Interviewer: The target is desulfoferrodoxin, a bacterial iron protein, with this sequence: MTNKLEVYKCEVCGIVAETLDEGAGEMICCGQPMQLMAERTGDPAEEKHVPFVEPLADGIIVRLGQNAAHPMEPTHFIQWVEVIVPDGRTNRQFLTPGQEPHARFTGVDPDGLIVRAMCNVHGLWRS

The starting nanobody is: QVQLVESGGGLVQAGGSLKVSCAASGRAVSKISVAWFRQAPGKEREFVSGINALGNTLYADSVKGRFTISRDNTKNTVSLQMDSLKPEDTAVYYCAAEEFAFELGEREDYYLYWGQGTQVTVSS

In silico complex, binder last:
Amino acid sequence: MTNKLEVYKCEVCGIVAETLDEGAGEMICCGQPMQLMAERTGDPAEEKHVPFVEPLADGIIVRLGQNAAHPMEPTHFIQWVEVIVPDGRTNRQFLTPGQEPHARFTGVDPDGLIVRAMCNVHGLWRS
Amino acid sequence: QVQLVESGGGLVQAGGSLKVSCAASGRAVSKISVAWFRQAPGKEREFVSGINALGNTLYADSVKGRFTISRDNTKNTVSLQMDSLKPEDTAVYYCAAEEFAFELGEREDYYLYWGQGTQVTVSS
């Protein structure tokens, strides 16, 4: 059983997939079930992974994290940040090593948002 | 969310044996990746051994054949049996864990949860 907007990762090849609709089936890649990336909300050290949302005059900025910057190295970085708005719109910004671990979203009301970020080492995190 | 407490450190003569244990709480050791790291004075912390949720184990070359990692699901502990100890094994031994259990990595940044460490001293 899959649910809308779940994120799955293949342990063999590393493909990451997001489900856009729910279904009774099972996500299979490389001959085996894909790993569900459960949304993590508590970071035991320095809050580097939990997205921190700051309002701006014309939107928001999301930082990874609030008190210390998450690494942005080729082997350990934030792959993307996404905002899910209550009306169903989703906006995603991909990040690459060497960038700052933050993303700015214009035209977004900070109220009621779900914000997620994906770390290539530690999986999916939610505000 | 995971708390780790090491025990069993101490002073031992070269050639001797010692067992260090890591007691976990907050999550079952059968569902997480657990690793031992060590740090000698003036050196960087280095990987020693690890065990993942599936029971797969990994050892640093410097301890392979001498150290054995094991898991006790009933006591919720992961232990490191250290045999044929050498003075260069002297270090603070740290237990580390990660809830994202399908990988077992040697990298320090793989593990988000850390214990306080237990001192192991090997005298000549």

Where does it sit?

Designer: Its CDR3 loop lies across mostly loop residues of the target, including E11, Q35, M37, R40, P44, H76, V121 and H122. Numbering runs sequentially along each chain, without an antibody scheme. All structures and outcomes here are a model's predictions, plausible but unmeasured.

Interviewer: What do E98->P, D109->N and Y110->H do together in CDR3?

Designer: They are expected to hurt badly against the start, our reference. Originally, E98 pairs with target R40, D109 hydrogen-bonds to target H76, and Y110 rests on target V121. The mutant has no reliable placement, and the blame cannot be divided.

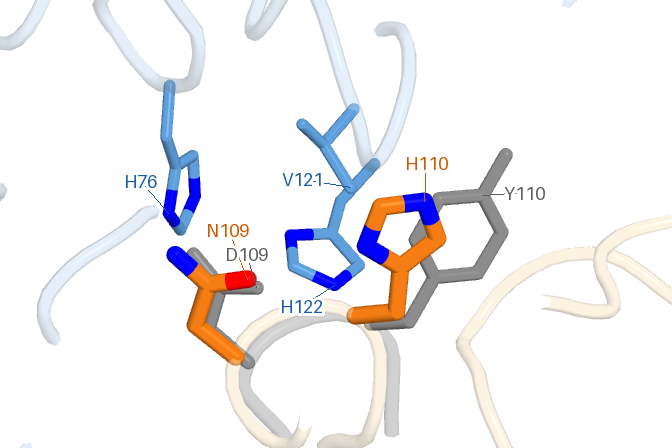
Y110->H and D109->N overlaid on the reference pose, with old side chains gray, new ones orange, and target H76, V121 and H122 blue. Each close-up shows one of several predicted models, with close polar atoms joined by dashes; the discussion ignores those that don't recur across predictions.

Interviewer: And Y111->R?

Designer: The calculation strongly disfavors it. Y111 only grazes target H122, so its contacts don't explain why the arginine mutant lacks a clear pose.

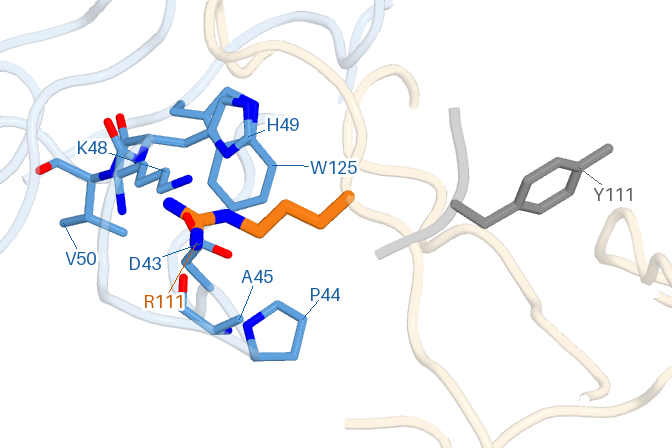
Y111->R overlaid on the reference pose near target P44, H49 and W125.

Interviewer: What about L112->W?

Designer: It is far inferior by the score. Leucine nestles among target P44, H49, H122 and W125. With tryptophan the placement becomes uncertain, perhaps because the rings are too bulky.

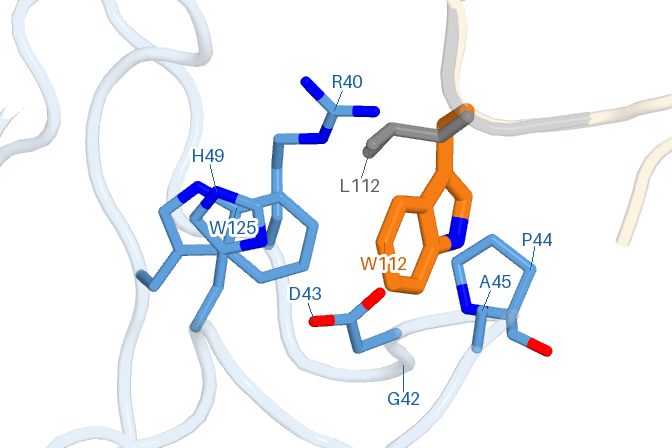
L112->W overlaid on the reference pose beside target P44, H49 and W125.

Interviewer: How does F102->L fare?

Designer: It is computed to be about neutral, so the reference stays. Phenylalanine lies against target E11 and Q35, while leucine merely brushes E11. The ring seems to contribute little beside these polar residues.

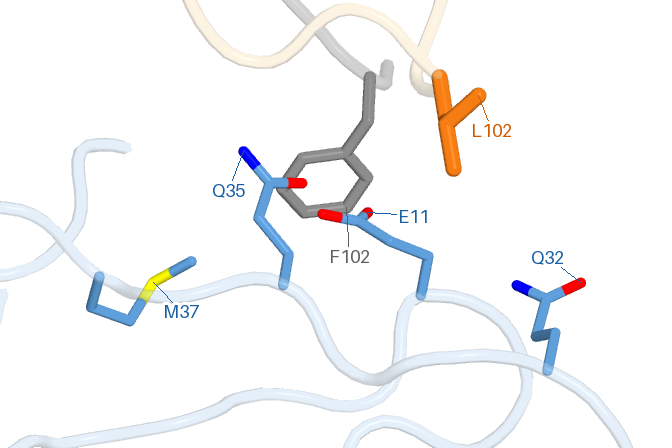
F102->L with target E11, Q32, Q35 and M37.

Interviewer: Suppose F100->Y, L112->F and Y113->D are combined?

Designer: That is computed to be very unfavorable. In the reference, F100 covers target M37, while binder L112 and Y113 both meet target P44. The mutant cannot be placed confidently, and no single change is isolated.

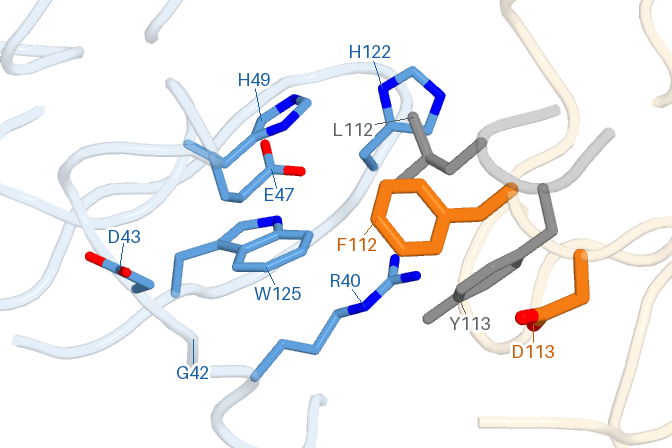
L112->F and Y113->D near target R40, H49, H122 and W125.

Interviewer: What of I32->A in CDR1, with R107->D and D109->E?

Designer: The set is expected to hurt, and its pose is doubtful. I32 has no consistent target contact, R107 skims target T75, H76 and V121, and binder D109 bonds to H76. Reversing the charge at 107 might matter, but the causes are entangled.

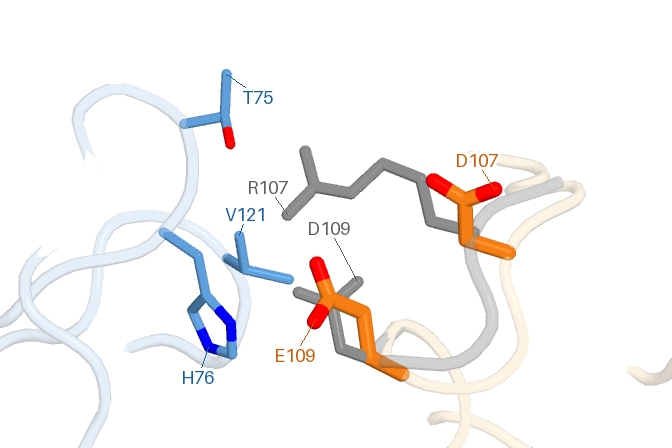
D109->E and R107->D beside target T75, H76 and V121.

Interviewer: And L112->F alone?

Designer: It is heavily disfavored by the calculation. No dependable arrangement replaces leucine's fit against target P44, H49, H122 and W125. Both aromatic substitutes fare poorly, suggesting a space suited to a smaller, branched side chain.

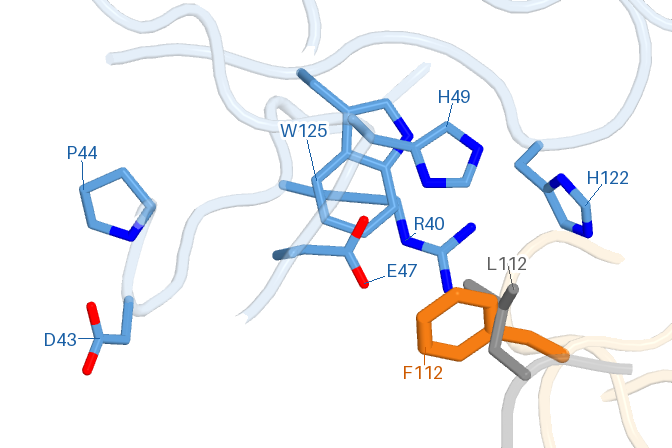
L112->F among target P44, H49, H122 and W125.

Interviewer: What happens with D109->H?

Designer: The mutant is inferior by the score, with no settled pose. Aspartate hydrogen-bonds to target H76 and has a backbone hydrogen bond with target H122. A carboxylate probably partners H76 better than another histidine ring does.

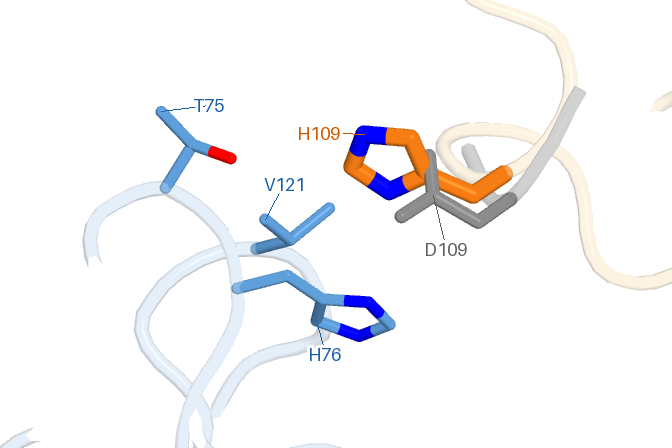
D109->H near target T75, H76 and V121.

Interviewer: How about F100->W, D109->S and Y110->N?

Designer: Together they are expected to hurt greatly. The original residues contact target M37, H76 and V121, respectively. With all three altered and the placement unreliable, I cannot say which matters most.

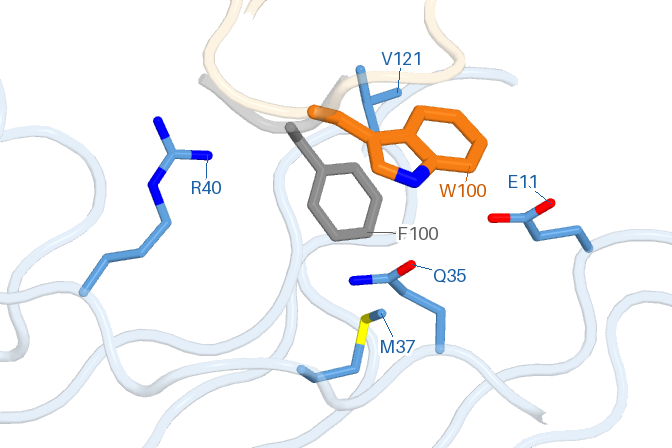
F100->W overlaid on the reference pose near target Q35, M37 and R40.

Interviewer: And F100->V, R107->Q and Y110->E?

Designer: This combination is computed to be highly unfavorable, leaving no convincing pose. It removes the rings that meet target M37 and V121. Lost hydrophobic packing is plausible, though the change at 107 may contribute too.

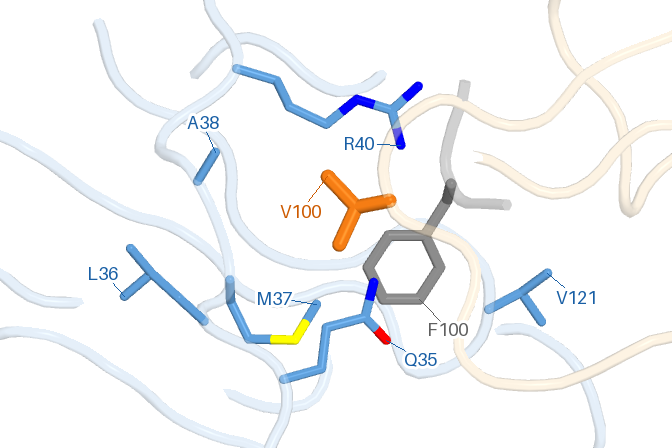
F100->V with target Q35, M37, R40 and V121.

Interviewer: What does D109->E do by itself?

Designer: It is roughly level by the score, and the reference keeps aspartate. Glutamate loses the hydrogen bond to target H76 but still leans on it, and retains the backbone bond with target H122. Either acid seems tolerated.

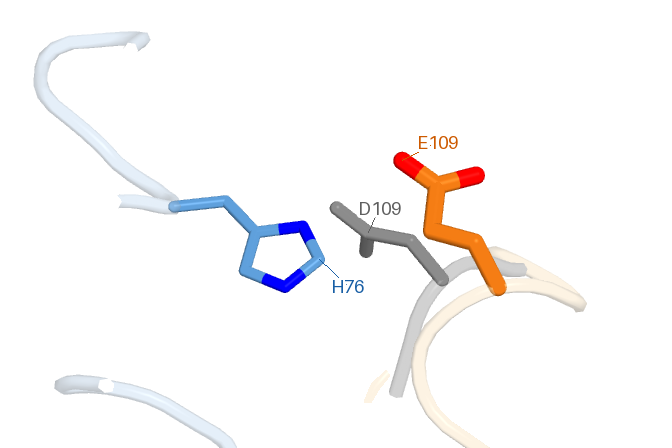
D109->E beside target H76.

Interviewer: What about E99->K?

Designer: The calculation disfavors it sharply, and the pose becomes unclear. E99 makes only slight contact with target R40, but lysine would bring a positive charge near that arginine, so repulsion is a reasonable guess.

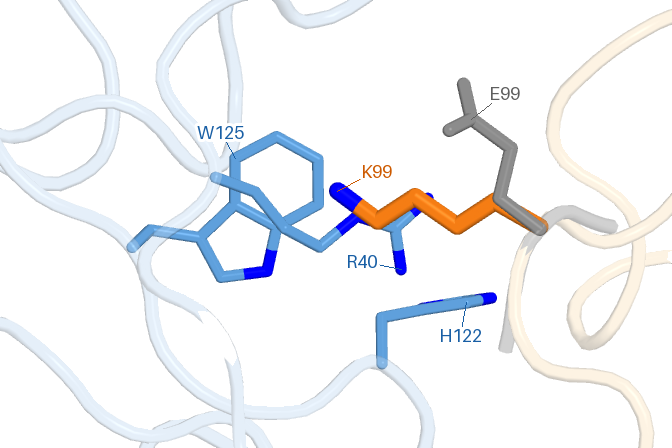
E99->K overlaid on the reference pose near target R40, H122 and W125.

Interviewer: And R107->Q on its own?

Designer: It is computed to be unfavorable, with an uncertain placement. Arginine only skims target T75, H76 and V121, so these contacts offer little explanation.

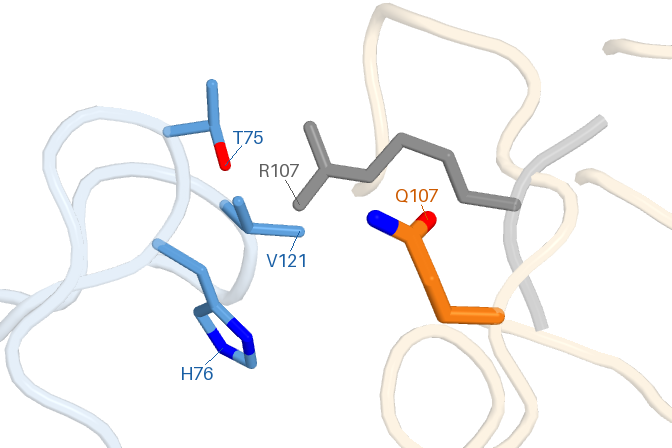
R107->Q near target T75, H76 and V121.

Interviewer: How do F100->Y, A101->L and Y110->F fare?

Designer: They are expected to help, and this mutant becomes the reference. Y100 keeps target M37 and also reaches Q35 and R40. L101 lightly touches target V121, where alanine has no lasting contact. F110 preserves the contacts with target V121 and H122 and adds H76.

Elsewhere, binder L54 meets target E11, F102 reaches target K9, and R107 forms a salt bridge with target E73. Packing is lost between D109 and target H76, and between L112 and target H49. Keeping both rings while adjusting their polarity may improve the fit, but credit belongs to the set.

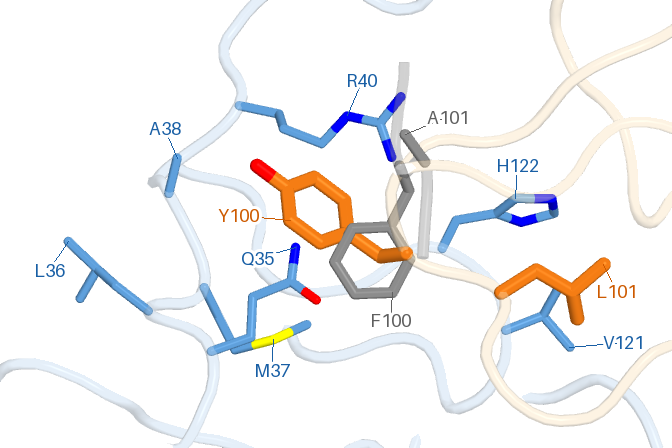
F100->Y and A101->L with target Q35, M37, R40 and V121.

Interviewer: What does E99->G do from there?

Designer: It is far inferior by the score. In this reference, E99 forms a salt bridge with target R40. Glycine, like lysine, removes the acid and leaves the pose in doubt, suggesting that the negative charge matters.

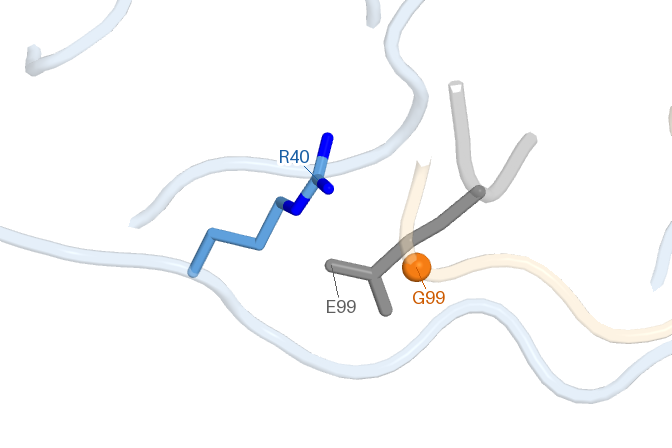
E99->G beside target R40.

Interviewer: And A53->R, in CDR2?

Designer: It is favored by the calculation and joins the reference. Alanine scarcely reaches target E11, whereas the long, positive arginine forms a salt bridge with it and lies along target Q35, hydrogen-bonding there. That probably explains the gain. Binder Y100 also picks up target H122, and binder F102 meets target M37.

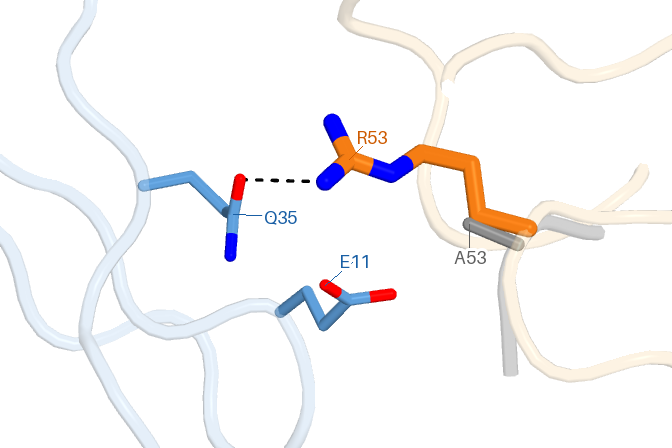
A53->R with target E11 and Q35.

Interviewer: What about F102->Q?

Designer: It is superior by the score and is kept. Phenylalanine rests against target K9, C10, E11, Q35 and M37. Glutamine still contacts K9 and E11, and hydrogen-bonds to Q35 and the K9 backbone, which apparently suits this polar patch better than either hydrophobic residue. Binder R53 loses its hydrogen bond to target Q35, while binder E99 gains a backbone one there.

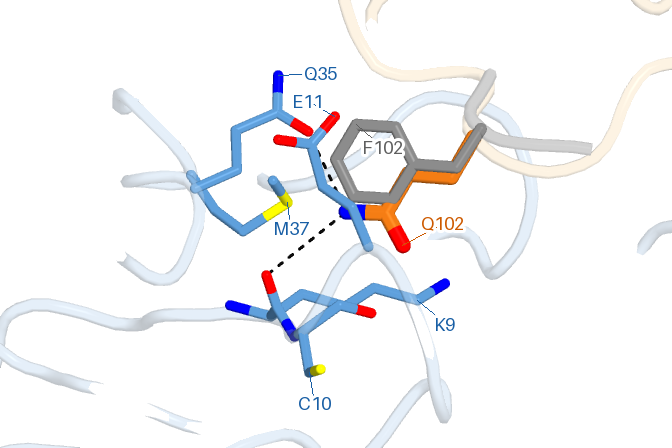
F102->Q among target K9, C10, E11, Q35 and M37.

Interviewer: Which design comes out best overall?

Designer: The one carrying A53->R, F100->Y, A101->L, F102->Q and Y110->F. It is far superior to the start by the score, with a confidently predicted interface. Its sequence is: QVQLVESGGGLVQAGGSLKVSCAASGRAVSKISVAWFRQAPGKEREFVSGINRLGNTLYADSVKGRFTISRDNTKNTVSLQMDSLKPEDTAVYYCAAEEYLQELGEREDFYLYWGQGTQVTVSS

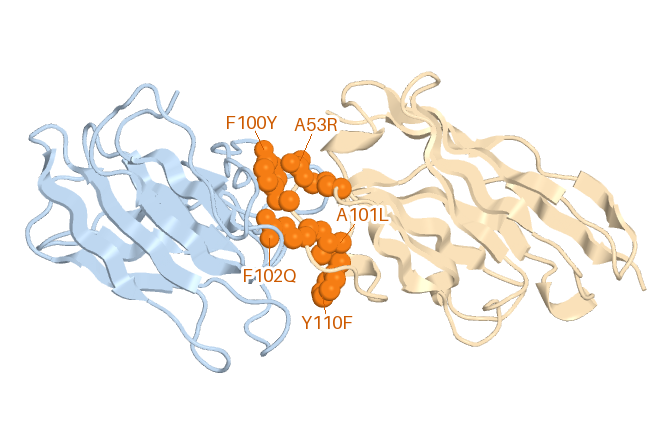
The whole final complex, with the target pale blue, the binder pale orange, and side chains that differ from the start as orange spheres.

Interviewer: So what does this target want from a binder?

Designer: The predictions favor a packed CDR3 center with polar partners around it. The center has leucine at 112 against target P44, H122 and W125, tyrosine at 100 over target M37, and phenylalanine at 110 on target H76 and V121, though those rings are supported only in combination.

Around it, they favor acids at 98 and 99 near target R40, an acid at 109 beside target H76, arginines at 53 and 107 facing target E11 and E73, and glutamine at 102 bonding to target K9 and Q35. They disfavor aromatic bulk at 112, arginine at 111, histidine at 109, and giving up the charge at 99 or 107.